The binder covers a mixed surface on ribosome hibernation promoting factor, where helices, strands and loops meet. Acidic side chains are plentiful there, interspersed with tyrosines, small hydrophobic patches and a lysine.

Target sequence: MQVNISGQHVEVTQPLRDYVLEKLARVESHFDKITNVQVIMKVEKLQQKVEATLQIPGGEVVANAEHEDMYAAIDALADKLDRQLKKHKEKQQSLLQGAAAR

The binder is an arginine-rich, 68-residue minibinder with two helices.

Starting sequence: PRRRLTRRERRIRLRIRDRLRRILIRPARRVRRRVKKLVPDDEELTRAVQVINRIFGGLIGIVDRAFQ

Every judgment of binding here comes from computation, as does every structure, and nothing is measured. Each candidate is compared with the reference, meaning the best design so far, and its substitutions are kept only if it becomes the new reference. All substitutions are in the binder.

Problem: What does V49K, in the second helix, do to the starting design?

Solution: The candidate is predicted to bind more weakly. Binder Val49 rests against target Val43, whereas the lysine version cannot be placed reliably on the target. A long, charged side chain probably suits this hydrophobic spot poorly.

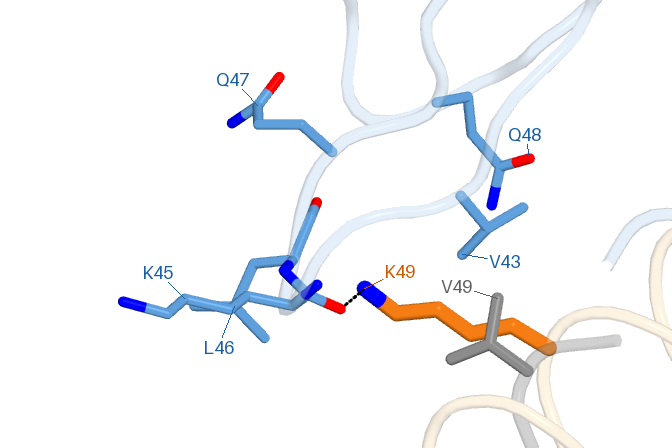
V49K near target Val43, Lys45 and Gln48, with the old side chain in gray, the new one in orange and target residues in blue. In every panel, a dashed line is a polar contact in that particular model; a bond that most other predictions lack is treated as absent in the text.

Problem: How does F67L, near the binder's C-terminus, fare?

Solution: Predicted binding is essentially unchanged. Neither phenylalanine nor leucine keeps in contact with the target, which likely explains the indifference.

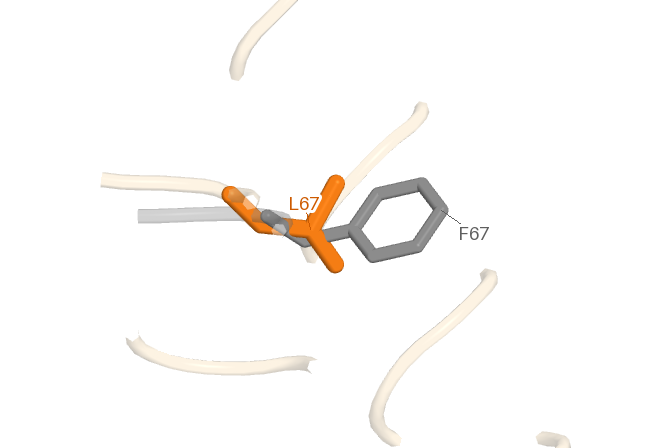
F67L, with the old binder laid onto the new pose and no target residue close enough to draw.

Problem: What follows from R32N in the first helix?

Solution: Weaker binding is predicted. Binder Arg32 donates a hydrogen bond to the backbone of target Glu68, and with asparagine no dependable complex emerges. The shorter side chain may be unable to reach that backbone.

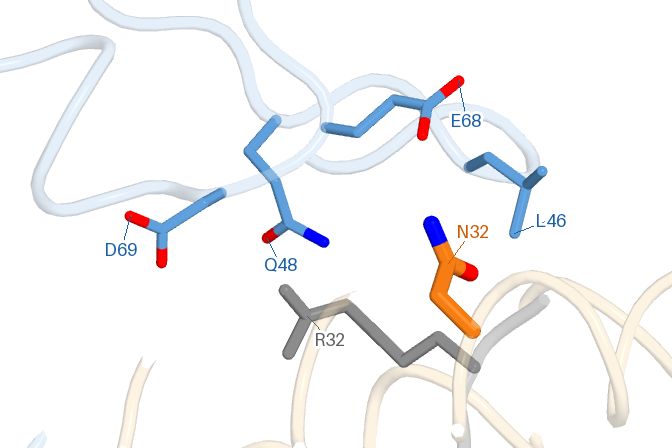
R32N laid onto the earlier design's pose, near target Glu68 and Asp69.

Problem: How does L45N, early in the second helix, compare?

Solution: This candidate is expected to bind more weakly. Binder Leu45 lies against target Lys45, while the asparagine version has an uncertain placement. Lysine has a hydrocarbon stem beneath its charged tip, which leucine plausibly covers better than a small amide can.

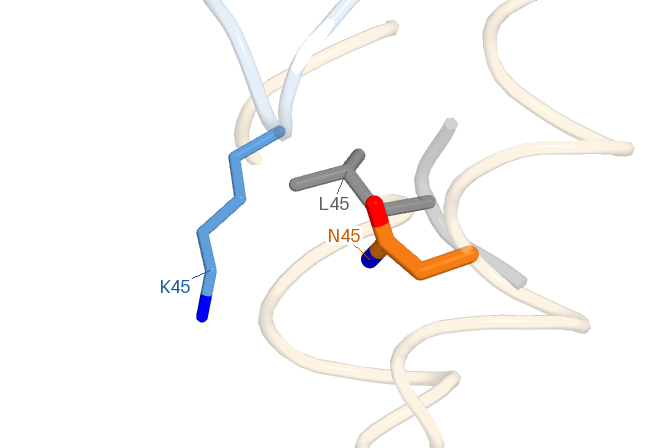
L45N beside target Lys45.

Problem: What happens with R32Q?

Solution: The prediction is for weaker binding. No trustworthy arrangement replaces the one in which binder Arg32 bonds to the backbone of target Glu68. Glutamine is longer than asparagine yet also loses, suggesting a need for arginine's full reach, its charge, or both.

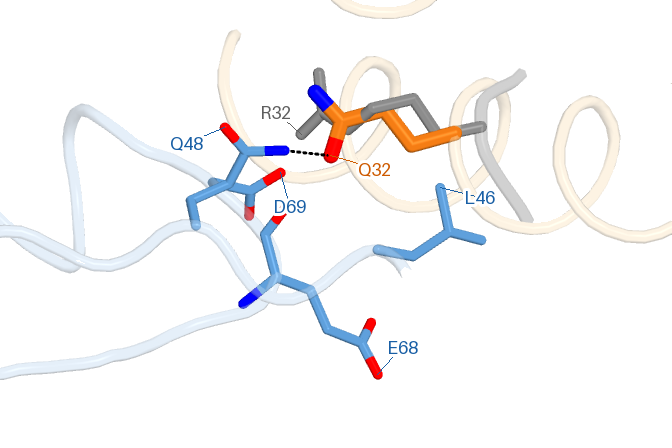
R32Q near target Leu46, Gln48, Glu68 and Asp69.

Problem: What is the effect of G57D in the second helix?

Solution: The candidate is predicted to bind far more tightly and becomes the reference. Binder Gly57 only grazes target Pro15. Asp57 forms hydrogen bonds with target Thr13 and Tyr71 and nestles against both, as well as Leu16. The carboxylate appears to fill a vacancy beside hydrogen-bond donors, and replacing flexible glycine may also steady the helix.

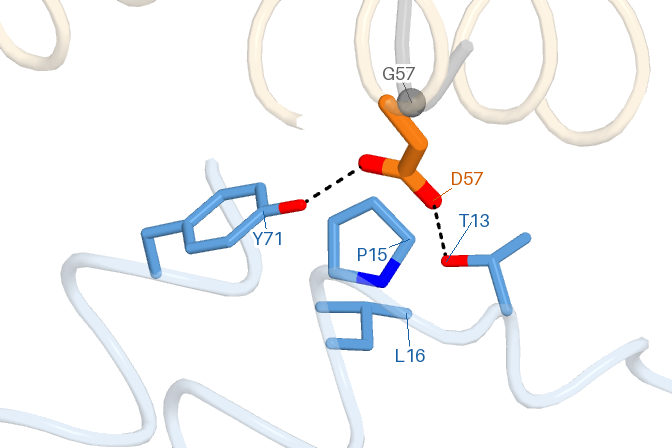
G57D among target Thr13, Pro15, Leu16 and Tyr71.

Problem: With Asp57 in place, what does R3E in the N-terminal loop do?

Solution: Predicted binding stays about level. Neither arginine nor glutamate engages the target steadily, so the charge reversal seems too remote to matter.

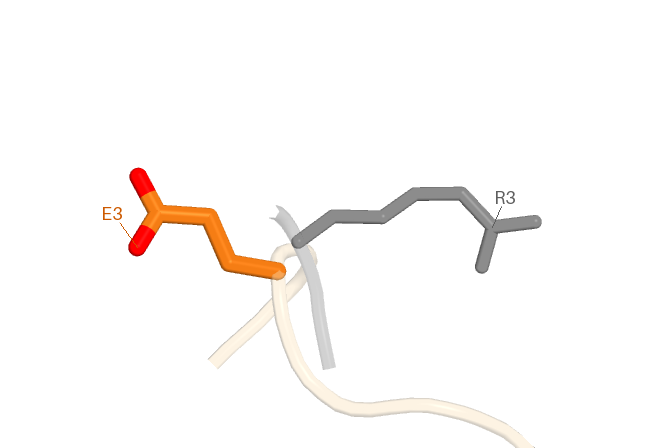
R3E, with no target residue near enough to show.

Problem: Where does R33N, in the first helix, leave the design?

Solution: It is predicted to bind more weakly. Binder Arg33 forms a salt bridge with target Glu68, but Asn33 merely brushes that residue and target Leu46. Losing the charge pair is the likely cost.

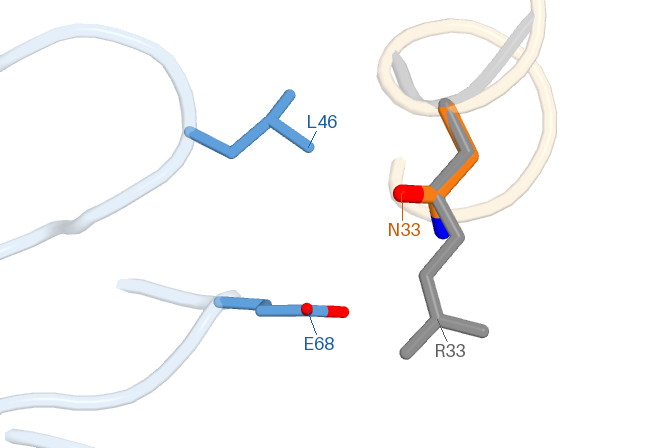
R33N beside target Leu46 and Glu68.

Problem: What comes of combining V35A/I55P/F67L?

Solution: Much weaker binding is predicted, with no convincing complex. None of the replaced residues has a lasting target contact, so lost contacts do not explain it. Proline is the main suspect because it tends to disrupt helices, although I55P is not tested alone.

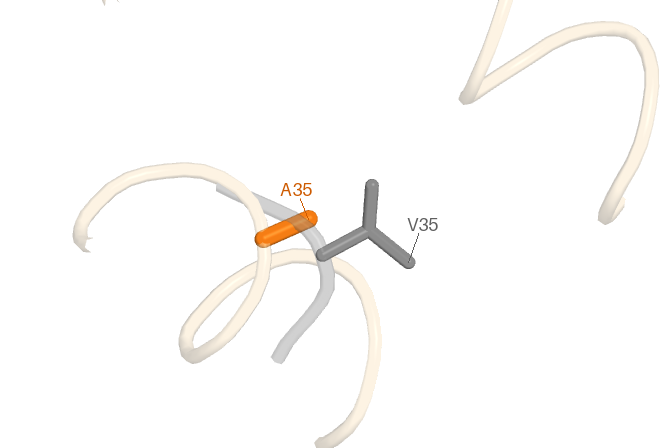
V35A, with no target residue within drawing range.

Problem: And what of R3E/V35A/V51R?

Solution: The candidate is expected to bind about as tightly as the reference. These positions lack steady target contacts both before and after. Since V35A is tolerated here and F67L earlier, suspicion of the proline in the previous candidate grows.

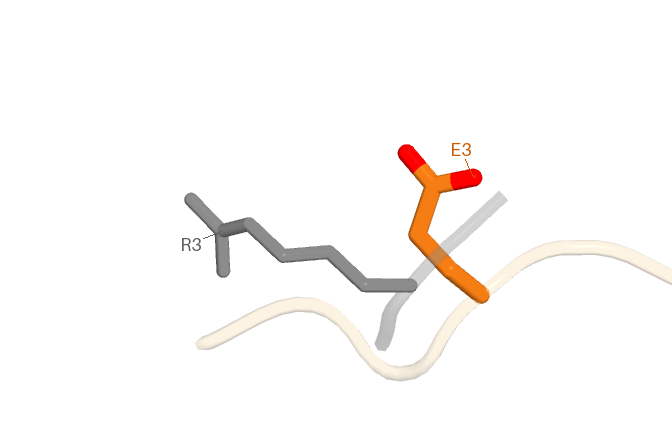
R3E in the combined candidate, with no target residue close enough to appear.

Problem: How does the design respond to R21K/R32Y/I60F?

Solution: It is predicted to bind far more weakly. In the reference, binder Arg21 meets target Tyr19 and Glu22, binder Arg32 bonds to the target's Glu68 backbone and pairs with Asp69, and binder Ile60 leans on target Tyr71. The candidate has no reliable placement. Losing Arg32 fits the earlier setbacks there, but the other substitutions may contribute.

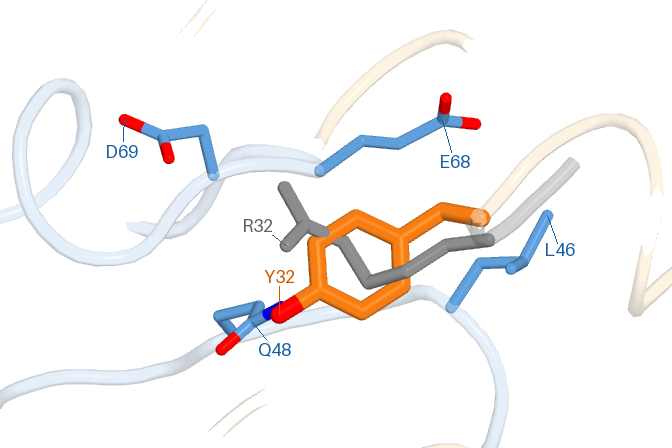
R32Y laid onto the earlier design's pose, beside target Glu68 and Asp69.

Problem: What does L45Q bring?

Solution: Predicted binding is much weaker. Binder Gln45 still lies against target Lys45, as leucine does, so the contacts alone do not explain the drop. Taken with L45N, it suggests that this position needs a nonpolar side chain.

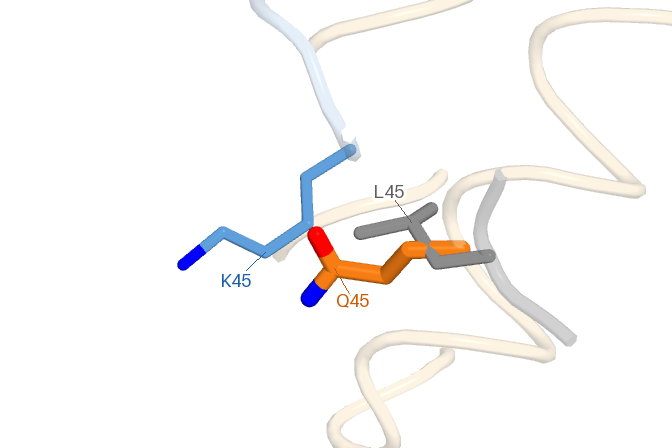
L45Q next to target Lys45.

Problem: How does R4H/I25F/K36A, spanning the N-terminal loop and first helix, turn out?

Solution: The candidate is predicted to bind more tightly, and all three substitutions join Asp57 in the new reference. Binder Phe25 keeps isoleucine's contacts with target Asp69 and Tyr71 and also reaches Tyr19. Binder Ala36 touches target Leu46, as lysine does, while position 4 has no steady partner either way. An aromatic ring among tyrosines is a plausible source of the gain, but no substitution is isolated.

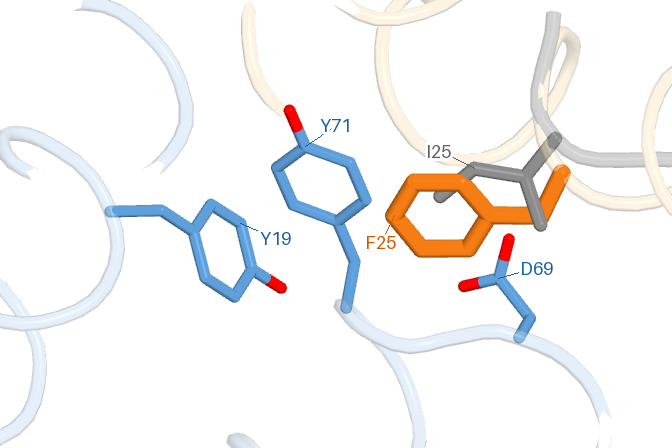
I25F among target Tyr19, Asp69 and Tyr71.

Problem: What results from Q50M in the second helix?

Solution: Predicted binding is much the same. Binder Gln50 touches target His9 and hydrogen-bonds to its backbone, whereas Met50 settles against target Val10 and Val43. Hydrophobic contact seems to offset the lost bond, and the reference keeps glutamine.

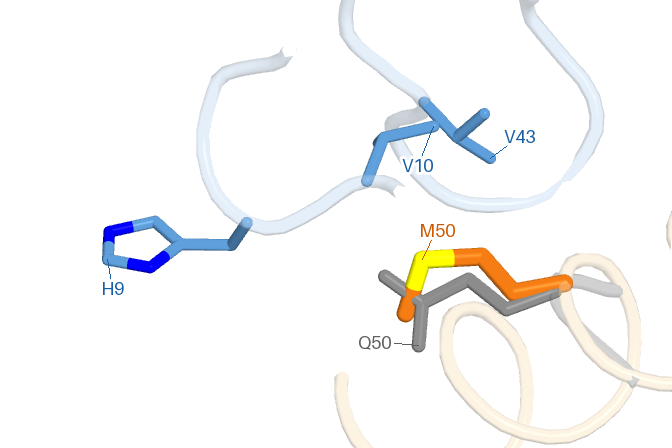
Q50M near target His9, Val10 and Val43.

Problem: How does R21K fare on its own?

Solution: The candidate is expected to bind comparably. Binder Lys21 retains arginine's contact with target Tyr19 but loses the salt bridge to Glu22. That bridge appears dispensable in this reference, which nonetheless keeps Arg21.

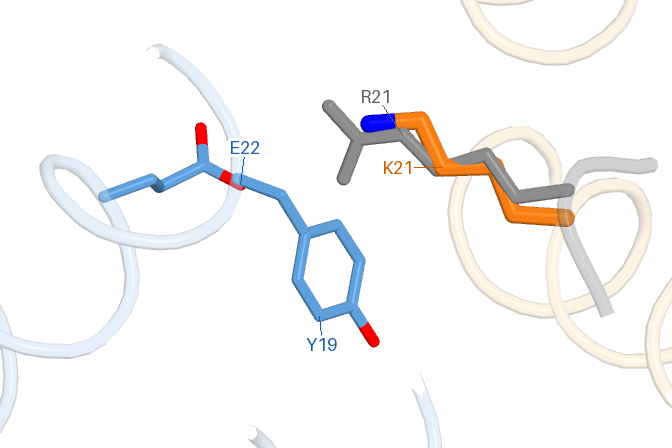
R21K beside target Tyr19 and Glu22.

Problem: What does V49I do?

Solution: Predicted binding holds about steady, so valine stays. Binder Ile49 still meets target Val43, although elsewhere binder Phe25 loses touch with target Tyr19, and binder Arg29 with target Glu68. Set beside V49K, this suggests that the position accepts a little extra bulk if it remains hydrophobic.

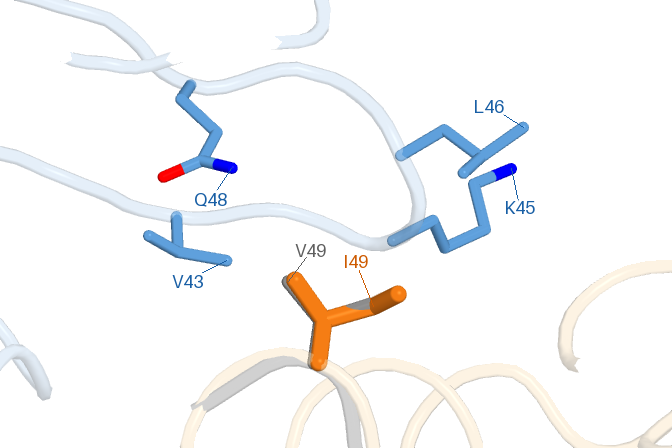
V49I near target Val43, Lys45, Leu46 and Gln48.

Problem: What is the outcome of R29Y/R32Y/L45I?

Solution: The candidate is predicted to bind far more weakly, and its position on the target is uncertain. In the reference, binder Arg29 and Arg32 engage target Glu68, with Arg32 also bridging to target Asp69, while binder Leu45 covers target Lys45. Removing positive charge beside this acidic loop probably hurts, though the effect of isoleucine cannot be separated out.

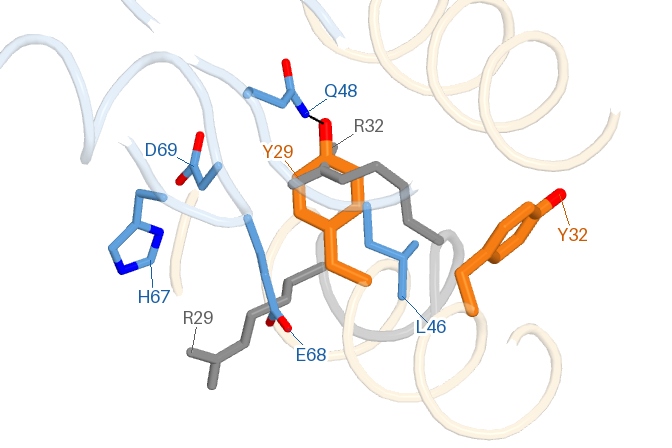
R29Y and R32Y near target His67, Glu68 and Asp69.

Problem: How does R21Y/D42N/R54G compare with the reference?

Solution: Far weaker binding is predicted. Binder Tyr21 touches target Tyr19 and Tyr71 but lacks the bridge to Glu22. Binder Asn42 stays against target Lys45 without the charge pairing, and binder Gly54 gives up arginine's packing and salt bridge with target Glu11. Elsewhere, binder Phe25 parts from target Tyr19 and Asp69, and binder Ile60 from target Tyr71. The combined loss of charge pairs, perhaps with a helix loosened by glycine, may shift the wider interface.

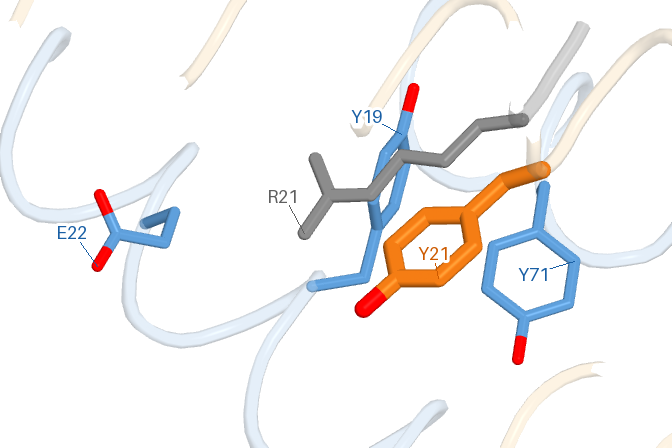
R21Y among target Tyr19, Glu22 and Tyr71.

Problem: What happens with F25I/D57T/I60L?

Solution: This candidate is expected to bind much more weakly, and no dependable complex is found. Binder Phe25, Asp57 and Ile60 all contact target Tyr71 in the reference, so its surroundings change together. Threonine may fail to reproduce aspartate's hydrogen bonds to target Thr13 and Tyr71, but the blame cannot be assigned to one substitution.

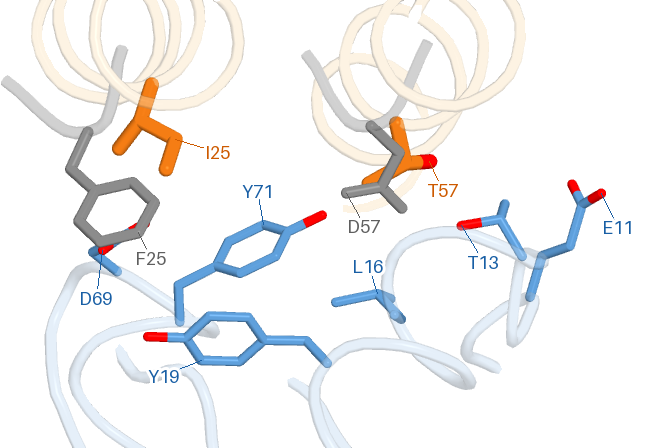
D57T and F25I near target Thr13, Tyr19, Asp69 and Tyr71.

The best design overall carries R4H/I25F/K36A/G57D. It is predicted to bind far more tightly than the starting design, with a confidently modelled interface.

Final sequence: PRRHLTRRERRIRLRIRDRLRRILFRPARRVRRRVAKLVPDDEELTRAVQVINRIFDGLIGIVDRAFQ

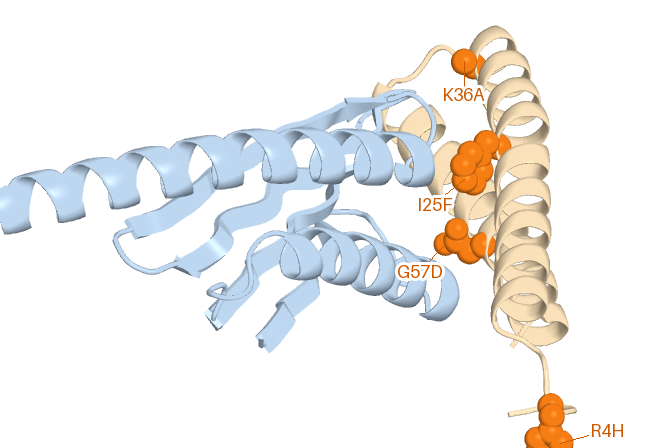
The whole final complex, with the target in pale blue, the binder in pale orange and side chains that differ from the start as orange spheres.

The predictions favor a binder that gathers closely around target Tyr71. The clearest gain is aspartate at binder position 57, hydrogen-bonding to target Thr13 and Tyr71, which shows that an acidic side chain can find a place even on an acidic surface. Binder Phe25 and Ile60 add nonpolar packing nearby, though their individual contributions remain untested.

At the target's Glu68 and Asp69 loop, the predictions favor arginine at binder positions 32 and 33. Along the target's Val43 to Lys45 stretch, they favor leucine at binder position 45 and valine or isoleucine at 49. The salt bridges from binder Asp42 and Arg54 may be worth preserving, although the evidence comes only from a combined candidate. Binder position 21 accepts lysine, position 50 accepts methionine, and several positions outside the interface tolerate change.

The computed results argue against neutral amides in place of binder Arg32 or Arg33, polar side chains at 45, a charged one at 49 and, probably, proline within the second helix, even where it makes no contact with the target.